# Designing a minibinder against a Tsukamurella XRE-family protein

The chemical problem here is to cover a patch of leucines and a phenylalanine while accommodating the acidic side chains and glycine-containing loops around it. The target is a putative XRE-family transcriptional regulator from Tsukamurella, and the binder is a helical protein of 94 residues. All structures and changes in binding described here come from computation, not measurement.

Target sequence: MSQASPSRPLSERLRFLFDYVYPRGREPFTPTEAVDAIRRAGGSMTTGHLSQLMSGKRANPGLGVLLELAGFFHVPLDYFADDELSEQIRSDIIAGAAVRDSGNRGVAARRYDPYRRYAEWTAGS

Starting binder: QVSLSSMFDETMNLEEVLNLSEKEFRKKMKKALEFFLSKRKEPISKDYLREKYLQILNELKRIMFKRGKIKSSNYEKLKEEILKDFDEVVEKYQ

Here is the predicted structure of the unmutated complex.
Amino acid sequence: MSQASPSRPLSERLRFLFDYVYPRGREPFTPTEAVDAIRRAGGSMTTGHLSQLMSGKRANPGLGVLLELAGFFHVPLDYFADDELSEQIRSDIIAGAAVRDSGNRGVAARRYDPYRRYAEWTAGS
Amino acid sequence: QVSLSSMFDETMNLEEVLNLSEKEFRKKMKKALEFFLSKRKEPISKDYLREKYLQILNELKRIMFKRGKIKSSNYEKLKEEILKDFDEVVEKYQ
Repeated sequence: MSQASPSRPLSERLRFLFDYVYPRGREPFTPTEAVDAIRRAGGSMTTGHLSQLMSGKRANPGLGVLLELAGFFHVPLDYFADDELSEQIRSDIIAGAAVRDSGNRGVAARRYDPYRRYAEWTAGS
Repeated sequence: QVSLSSMFDETMNLEEVLNLSEKEFRKKMKKALEFFLSKRKEPISKDYLREKYLQILNELKRIMFKRGKIKSSNYEKLKEEILKDFDEVVEKYQ
């Protein structure tokens, strides 16, 4: 019997990442920005492919696609699994966004903090 | 500048990984590497390939461990076995 218990479709999970995961002082990333960044890192994502994922037309992509998205957003692959850990990561992302929006650099003691890794991702640019 | 994520694009999805035994997971990791190398037209550094392959392994191993699919006592042994497979495959295709 499958352990799959989908509570959130992939399209919803992706919209959430675009809505919440971006640096302080800018607007959320556009899908085009994400594709460009993924391709600069050596990935094979296209805007058409991402559009299908976000609309829900393609709900079950290969693992490579998920690894590219996880890498861009600096979230662990666990986020895309349908379990308690993915819900904890979601909550940590919400908390991180609130810290970003308050201007606080964040000293939140969480098991996972995407905005710490996110700040590391942008530090060299 | 090679992304190894493409080695899994059409051959395996997350749901499939979550339902694999340790033996099946090892086999799928080996098959994905063979597929990647068989389709590749340009040479790739073995050290670079190993680094990226281990990054993917660590992500998947963590998910499988948290889901009870791999016992903690076994995952270092599984890693050793997968790296032995890595060496074998690279020798075959390089």

Each step mutates the running best, initially the starting binder, and is compared with it. Mutations carry forward only where stated. Target residues are identified as such, and all others belong to the binder.

## 1. Binder positions 1, 63 and 67

This step puts arginine in place of Gln1, lysine in place of Ile63 and threonine in place of Arg67. Gln1 grazes target Gly42, Ile63 rests on target Leu77 and Asp78, and Arg67 forms a salt bridge with target Asp83.

The predicted effect is negative, and no reliable binding arrangement emerges. Putting charge against a leucine or removing the salt bridge could be responsible.

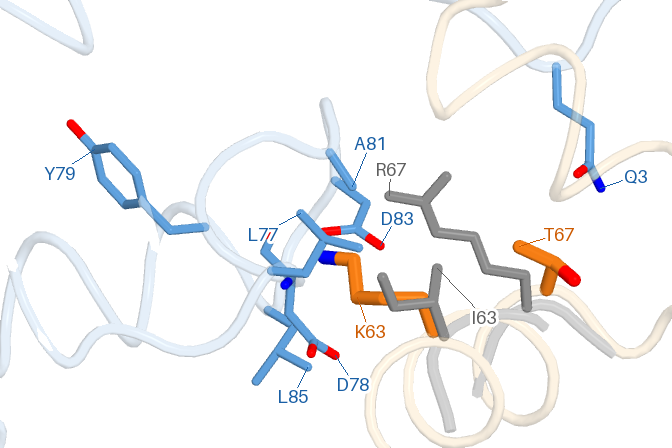
Lys63 and Thr67, overlaid on the earlier pose near target Leu77, Asp78 and Asp83, with old side chains gray, new ones orange and target residues blue. In every panel, a dashed line is a polar contact in that particular model; a bond that most other predictions lack is treated as absent in the text.

## 2. Binder positions 60, 63 and 66

Glutamine goes in place of Leu60, phenylalanine in place of Ile63 and asparagine in place of Lys66. The original residues touch, respectively, the target's Leu63, its Leu77 and Asp78, and its Leu85.

The combination is predicted to be damaging and leaves the pose uncertain. A polar amide may suit target Leu63 poorly, and the new ring may be too bulky.

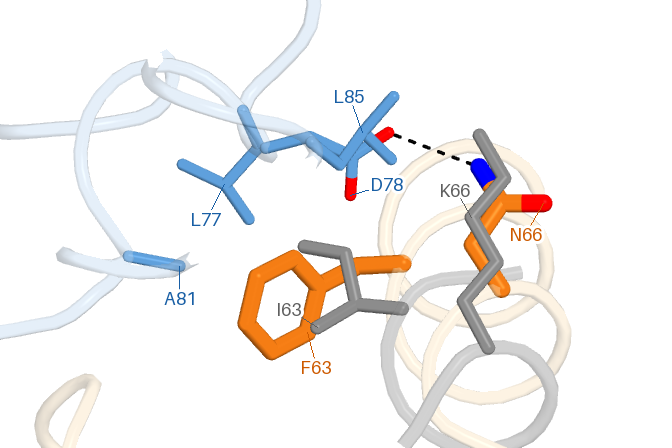
Phe63 and Asn66 with target Leu77, Asp78, Ala81 and Leu85.

## 3. Binder positions 59 and 62

The mutations are tryptophan in place of Glu59, which hydrogen-bonds to the backbone of target Leu77, and tyrosine in place of Arg62, which pairs with target Asp78.

Their predicted effect is negative, with no convincing complex. Removing Glu59 should ease repulsion from target Asp78, but added bulk and the lost salt bridge may outweigh that.

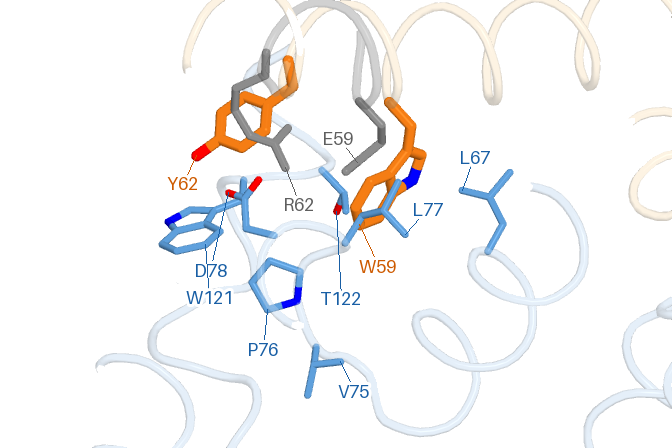
Trp59 and Tyr62 with target Leu67, Pro76, Leu77 and Asp78.

## 4. Binder positions 5, 18 and 55

Here alanine is in place of Ser5, lysine in place of Leu18 and asparagine in place of Gln55. Only Ser5 has steady contacts, lying against target Gly64 and Leu67 and hydrogen-bonding to target Glu68.

The set is predicted to be advantageous and becomes the running best. Ala5 packs against target Leu67, Lys18 reaches the backbone of target Ala81 with a hydrogen bond, and Asn55 stays clear. Lys66 gains a salt bridge to target Asp82, while Arg67 loses its own. The lysine at 18 is a plausible contributor, since its amine suits a backbone carbonyl.

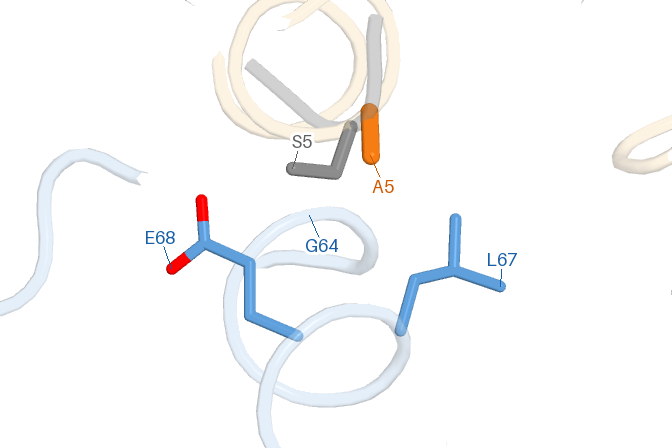
Ala5 with target Gly64, Leu67 and Glu68.

## 5. Binder positions 8, 14 and 62

This variant has valine in place of Phe8 and phenylalanine in place of both Leu14 and Arg62. Phe8 touches target Leu63, Leu14 nestles among target Leu63, Leu66, Leu77, Phe80 and Ala81, and Arg62 pairs with target Asp78.

The predicted effect is negative, and the binder finds no dependable placement. A ring may overfill the space around position 14, although the other mutations could also explain this.

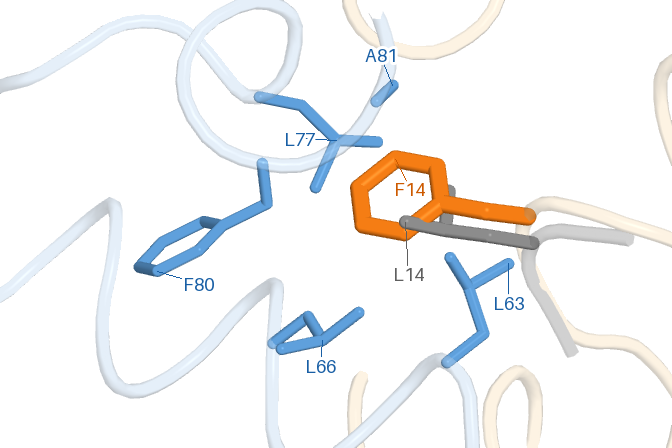
Phe14, overlaid on the earlier pose, with target Leu63, Leu66, Leu77, Phe80 and Ala81.

## 6. Binder positions 8, 59 and 66

Leucine is tried in place of Phe8, asparagine in place of Glu59 and isoleucine in place of Lys66. Beforehand, Phe8 touches target Leu63, Glu59 bonds to the backbone of target Leu77, and Lys66 pairs with target Asp82 and Glu84.

These mutations are predicted to be tolerated, and the running best stands. The pose shifts: Leu8 brushes target Leu67, Asn59 packs against it, and Ile66 has no steady partner. A new hydrogen bond from Ser3 to target Glu68 may help offset the losses.

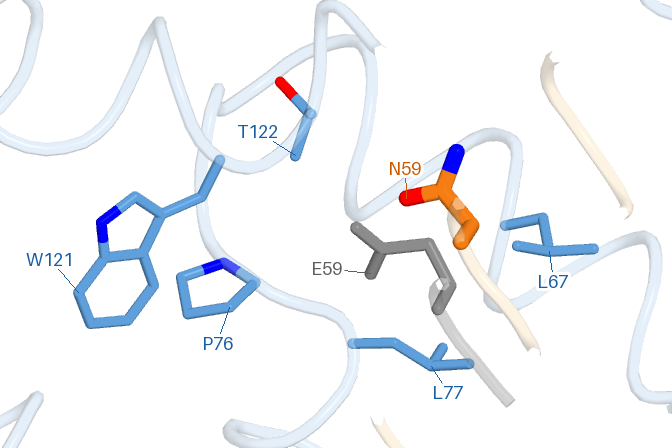
Asn59 with target Leu67, Pro76 and Leu77.

## 7. Binder positions 5 and 60

The step introduces isoleucine in place of Ala5, which touches target Leu67, and phenylalanine in place of Leu60, which touches target Leu63.

The predicted effect is strongly negative, with no trustworthy pose. Both side chains grow, so crowding at either position is a likely cause.

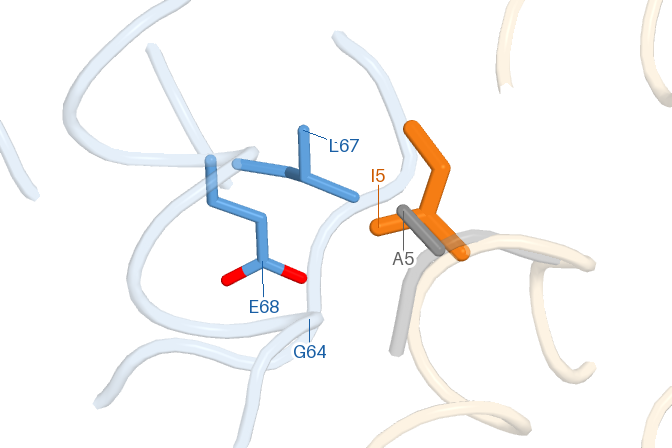
Ile5 with target Gly64, Leu67 and Glu68.

## 8. Binder positions 9, 13 and 60

Asparagine comes in place of Asp9, threonine in place of Asn13 and isoleucine in place of Leu60. Asp9 hydrogen-bonds to the backbone of target Leu63, Gly64 and Val65, Asn13 skims target residues 61 to 63, and Leu60 rests on target Leu63.

The predicted effect is positive, and all three carry forward. Asn9 keeps the bonds to target Gly64 and Val65, Thr13 touches only lightly, and Ile60 still meets target Leu63. The contacts change too little to explain the gain, though a neutral amide may be easier to bury than a carboxylate.

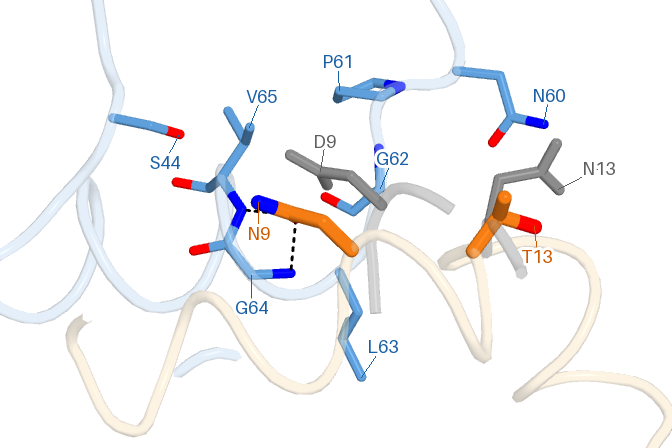
Asn9 and Thr13 with target Ser44 and the stretch from Asn60 to Val65.

## 9. Binder positions 1 and 67

The mutations are serine in place of Gln1, which grazes target Gly42, and histidine in place of Arg67, now without a steady partner.

This pair is predicted to be advantageous and joins the running best. Ser1 remains peripheral, whereas His67 lies against target Asp82 and hydrogen-bonds to it. Supplying a donor to that carboxylate is the likelier source of the gain.

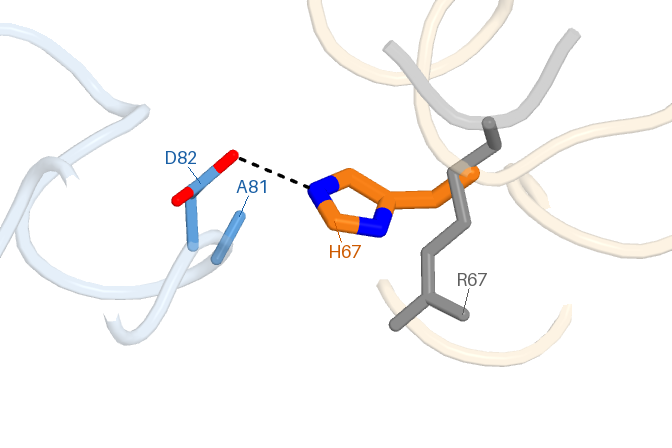
His67 with target Ala81 and Asp82.

## 10. Binder positions 8, 14 and 67

This step places asparagine in place of Phe8, isoleucine in place of Leu14 and methionine in place of His67. The outgoing residues contact, respectively, the target's Leu63, its Leu66 and Ala81, and its Asp82.

Together they are predicted to be severely damaging. Ile14 keeps the same partners, but Asn8 loses steady contact and Met67 merely brushes target Ala81. Met12 also stops packing against target Leu63, so poorer coverage of that leucine and the lost bond to target Asp82 may both matter.

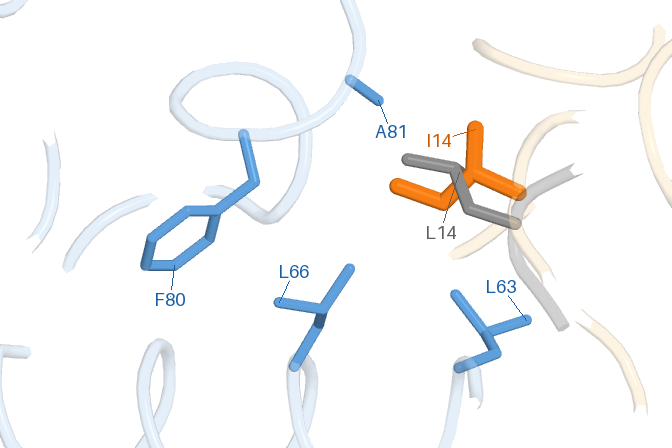
Ile14 with target Leu63, Leu66, Phe80 and Ala81.

## 11. Binder positions 12, 56 and 62

Phenylalanine goes in place of Met12, serine in place of Ile56 and histidine in place of Arg62. Met12 packs against target Leu63 and bonds to it backbone to backbone, Ile56 grazes target Leu67, and Arg62 pairs with target Asp78.

The predicted effect is negative. Phe12 preserves the methionine's contacts, Ser56 is out of reach, and His62 offers target Asp78 a hydrogen bond instead of a salt bridge. That exchange may be costly, as may the packing lost at Ala5 and Phe8.

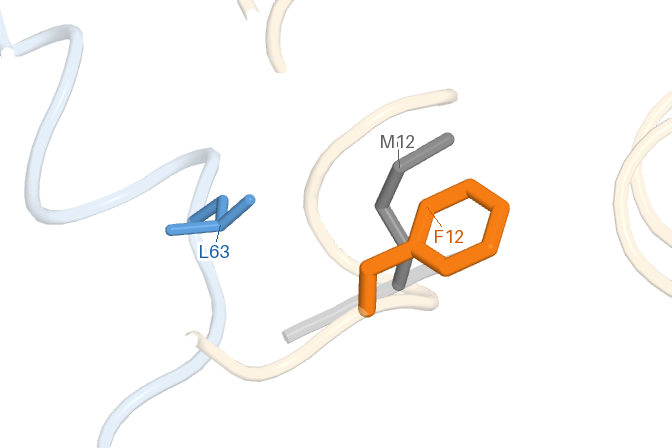
Phe12 with target Leu63.

## 12. Binder positions 40 and 73

The variant carries lysine in place of Arg40 and glutamate in place of Ser73, neither of which steadily touches the target.

The predicted effect is neutral, and neither is kept. The new residues also stay off the interface, which probably explains the indifference.

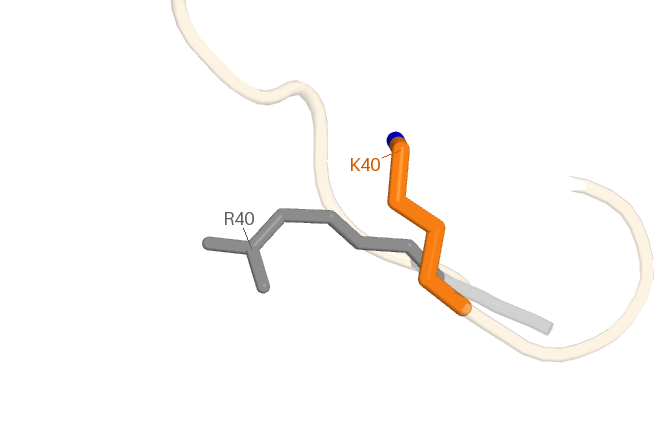
Lys40, with no target residue near enough to draw.

## 13. Binder positions 19, 20 and 73

Serine is tried in place of Asn19, isoleucine in place of Leu20 and glutamate again in place of Ser73. None of the originals has a lasting target contact.

The mutations are predicted to be tolerated, leaving the running best unchanged. They form no steady contacts, and Ser3 loses a hydrogen bond to the backbone of target Gly42 at no evident cost.

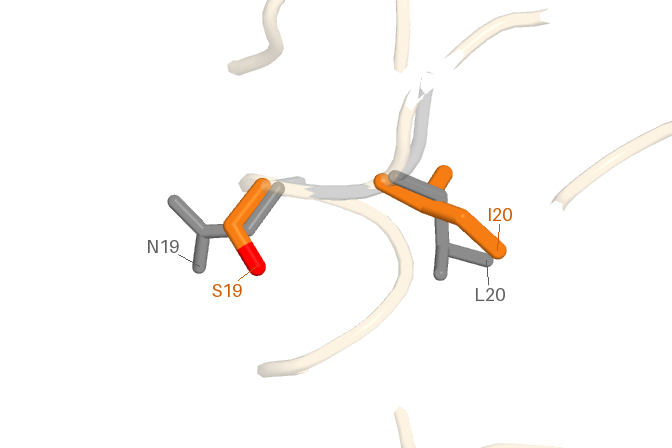
Ser19 and Ile20, with no target residue close enough to show.

## 14. Binder positions 38, 48 and 67

Here lysine is in place of Ser38, phenylalanine in place of Tyr48 and tyrosine in place of His67. Only His67 engages the target, at its Asp82.

The predicted effect is neutral, so nothing carries forward. Lys38 and Phe48 stay clear, and Lys66 loses its salt bridge. Tyr67 hydrogen-bonds to target Asp83 and the backbone of target Ala81, suggesting that this edge accepts different polar arrangements.

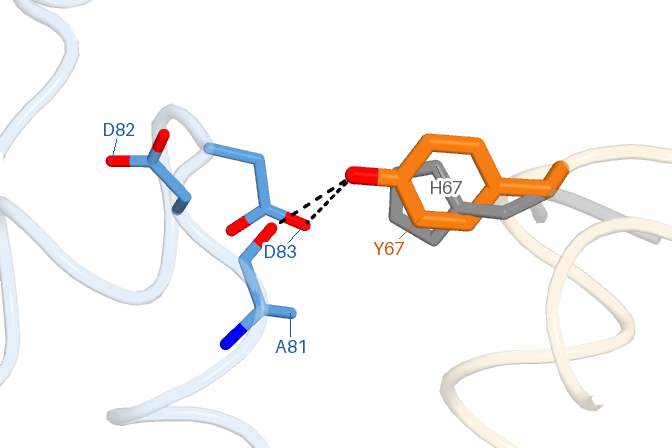
Tyr67 with target Ala81, Asp82 and Asp83.

## 15. Binder positions 14, 15 and 66

The step puts alanine in place of Leu14, valine in place of Glu15 and glycine in place of Lys66. Leu14 sits against target Leu66 and Ala81, Glu15 skims target Asn60, and Lys66 pairs with target Asp82.

A strongly negative effect is predicted, and no pose is well supported. Alanine probably leaves a hydrophobic gap, while glycine may weaken its helix. The lost salt bridge seems insufficient alone, given steps 6 and 14.

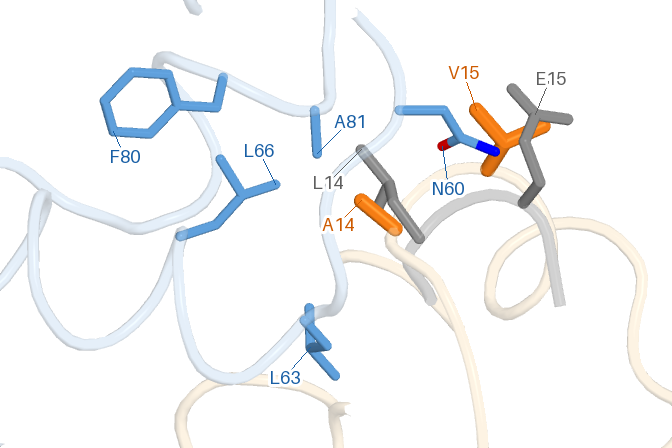
Ala14 and Val15 with target Asn60, Leu63, Leu66, Phe80 and Ala81.

## 16. Binder positions 12 and 62

Phenylalanine returns in place of Met12, which holds target Leu63, now with valine in place of Arg62, the partner of target Asp78.

The pair is predicted to be damaging. Phe12 retains the old contacts, and Val62 touches target Asp78 without balancing its charge. As in step 11, Phe8 leaves target Leu63. Both steps alter the same two positions, so either could be at fault.

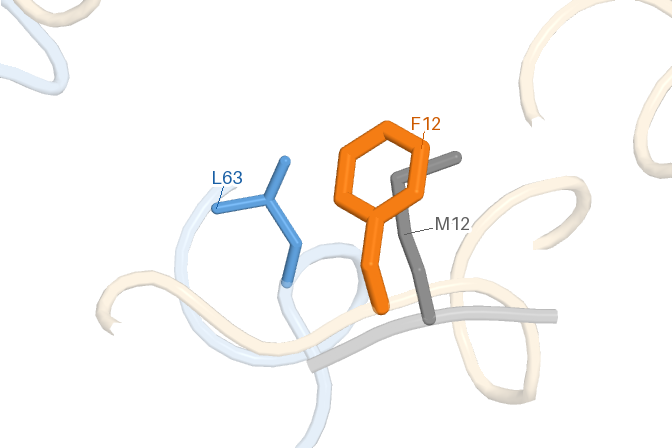
Phe12 beside target Leu63.

## 17. Binder positions 8, 60 and 62

The mutations are serine in place of Phe8, phenylalanine in place of Ile60 and valine in place of Arg62. Phe8 and Ile60 both touch target Leu63, and Arg62 pairs with target Asp78.

They are predicted to be severely damaging, with no credible complex. The loss exceeds that of step 16, which shares Val62, hinting that disturbed packing around target Leu63 adds to the cost.

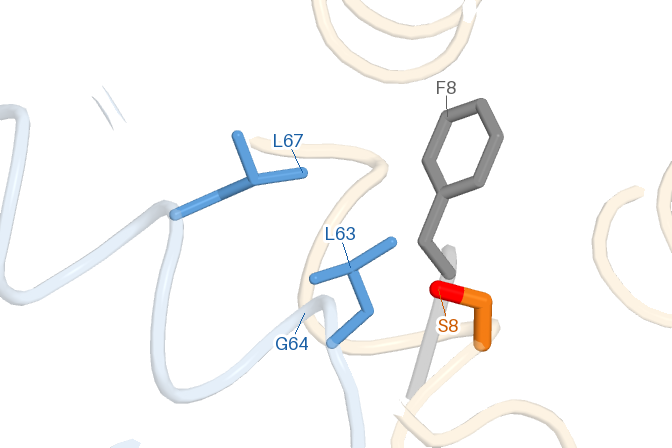
Ser8 with target Leu63, Gly64 and Leu67.

## 18. Binder positions 3, 15 and 60

Glycine goes in place of Ser3, glutamine in place of Glu15 and threonine in place of Ile60. Ser3 hydrogen-bonds to the backbone of target Gly42, Glu15 grazes target Asn60, and Ile60 rests on target Leu63.

The predicted effect is negative. Gly3 only skims the target's loop, Gln15 has no steady contact, and Thr60 just reaches target Leu63 and Leu77. Met12 and Glu59 also lose contacts. A more flexible tail and a smaller, more polar residue at 60 may both loosen the fit.

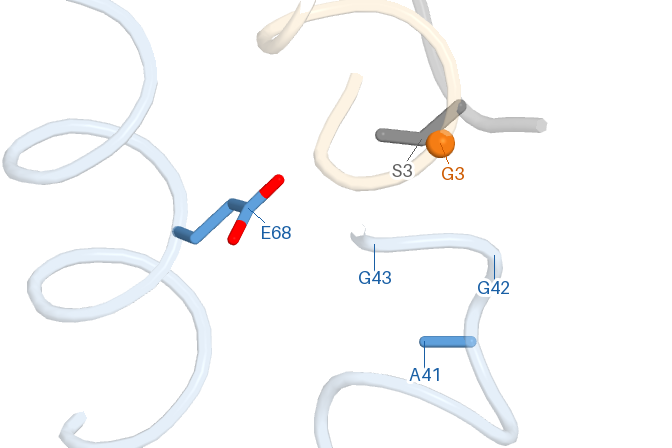
Gly3 with target Ala41, Gly42, Gly43 and Glu68.

## 19. Binder positions 2, 65 and 69

This variant has proline in place of Val2, leucine in place of Phe65 and arginine in place of Lys69. Val2 brushes target Gly42, and the others have no steady target contact.

The predicted effect is positive, and the variant becomes the running best. Pro2 remains a light contact, while Leu65 and Arg69 stay clear. Leu14 moves from target Ala81 to target Leu63 and Phe80, and Lys18 regains its hydrogen bond to target Ala81. Any benefit is probably indirect, perhaps from a stiffer tail or altered helix packing.

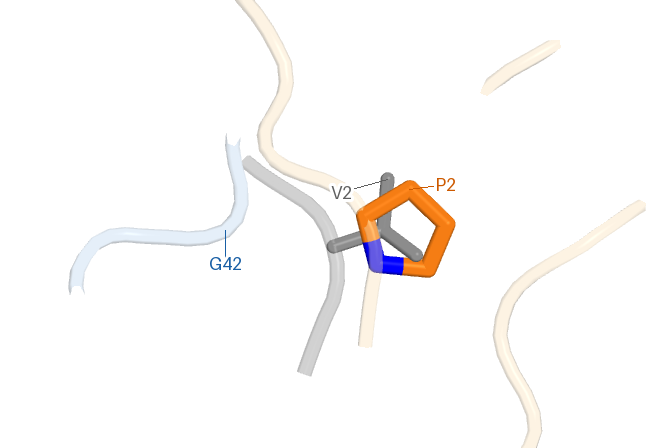
Pro2 with target Gly42.

## The resulting design and what the predictions favor

The best design overall combines the mutations of steps 4, 8, 9 and 19. It is predicted to be far better than the starting binder, with a confidently modelled interface.

Final binder: SPSLASMFNETMTLEEVKNLSEKEFRKKMKKALEFFLSKRKEPISKDYLREKYLNILNEIKRIMLKHGRIKSSNYEKLKEEILKDFDEVVEKYQ

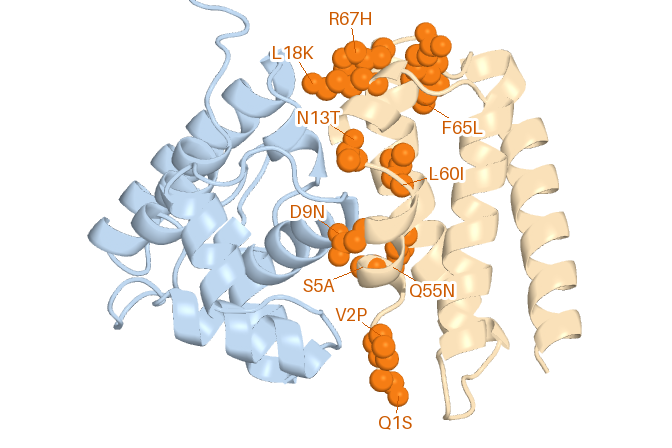
The final complex, with the target pale blue, the binder pale orange and side chains that differ from the start shown as orange spheres.

Because mutations always come in groups, preferences at individual positions remain inferences. The predictions favor surrounding target Leu63 with medium-sized hydrophobic side chains: Met12, Leu14 and Ile60. Leu14 also covers target Leu66 and Phe80, and Ile63 covers target Leu77 and Ala81. Target Leu67 takes a small residue at 5 and a larger hydrophobic one at 8, where phenylalanine is retained and leucine appears tolerated.

Around this core, the predictions favor hydrogen bonds to the target's backbone: Ser3 to target Gly42, Asn9 to target Gly64 and Val65, Met12 to target Leu63, and Lys18 to target Ala81. Arg62 is worth keeping opposite target Asp78, since every variant that replaces it fares worse. Positions 59 and 66 look more permissive, and 67 suits histidine or tyrosine, although His67 is not among the final design's steady contacts.

The changes to avoid, by these predictions, are aromatic rings at 12, 14, 60 and 63, polar side chains at 8, 60 and 63, extra bulk at 5, and shrinking Leu14.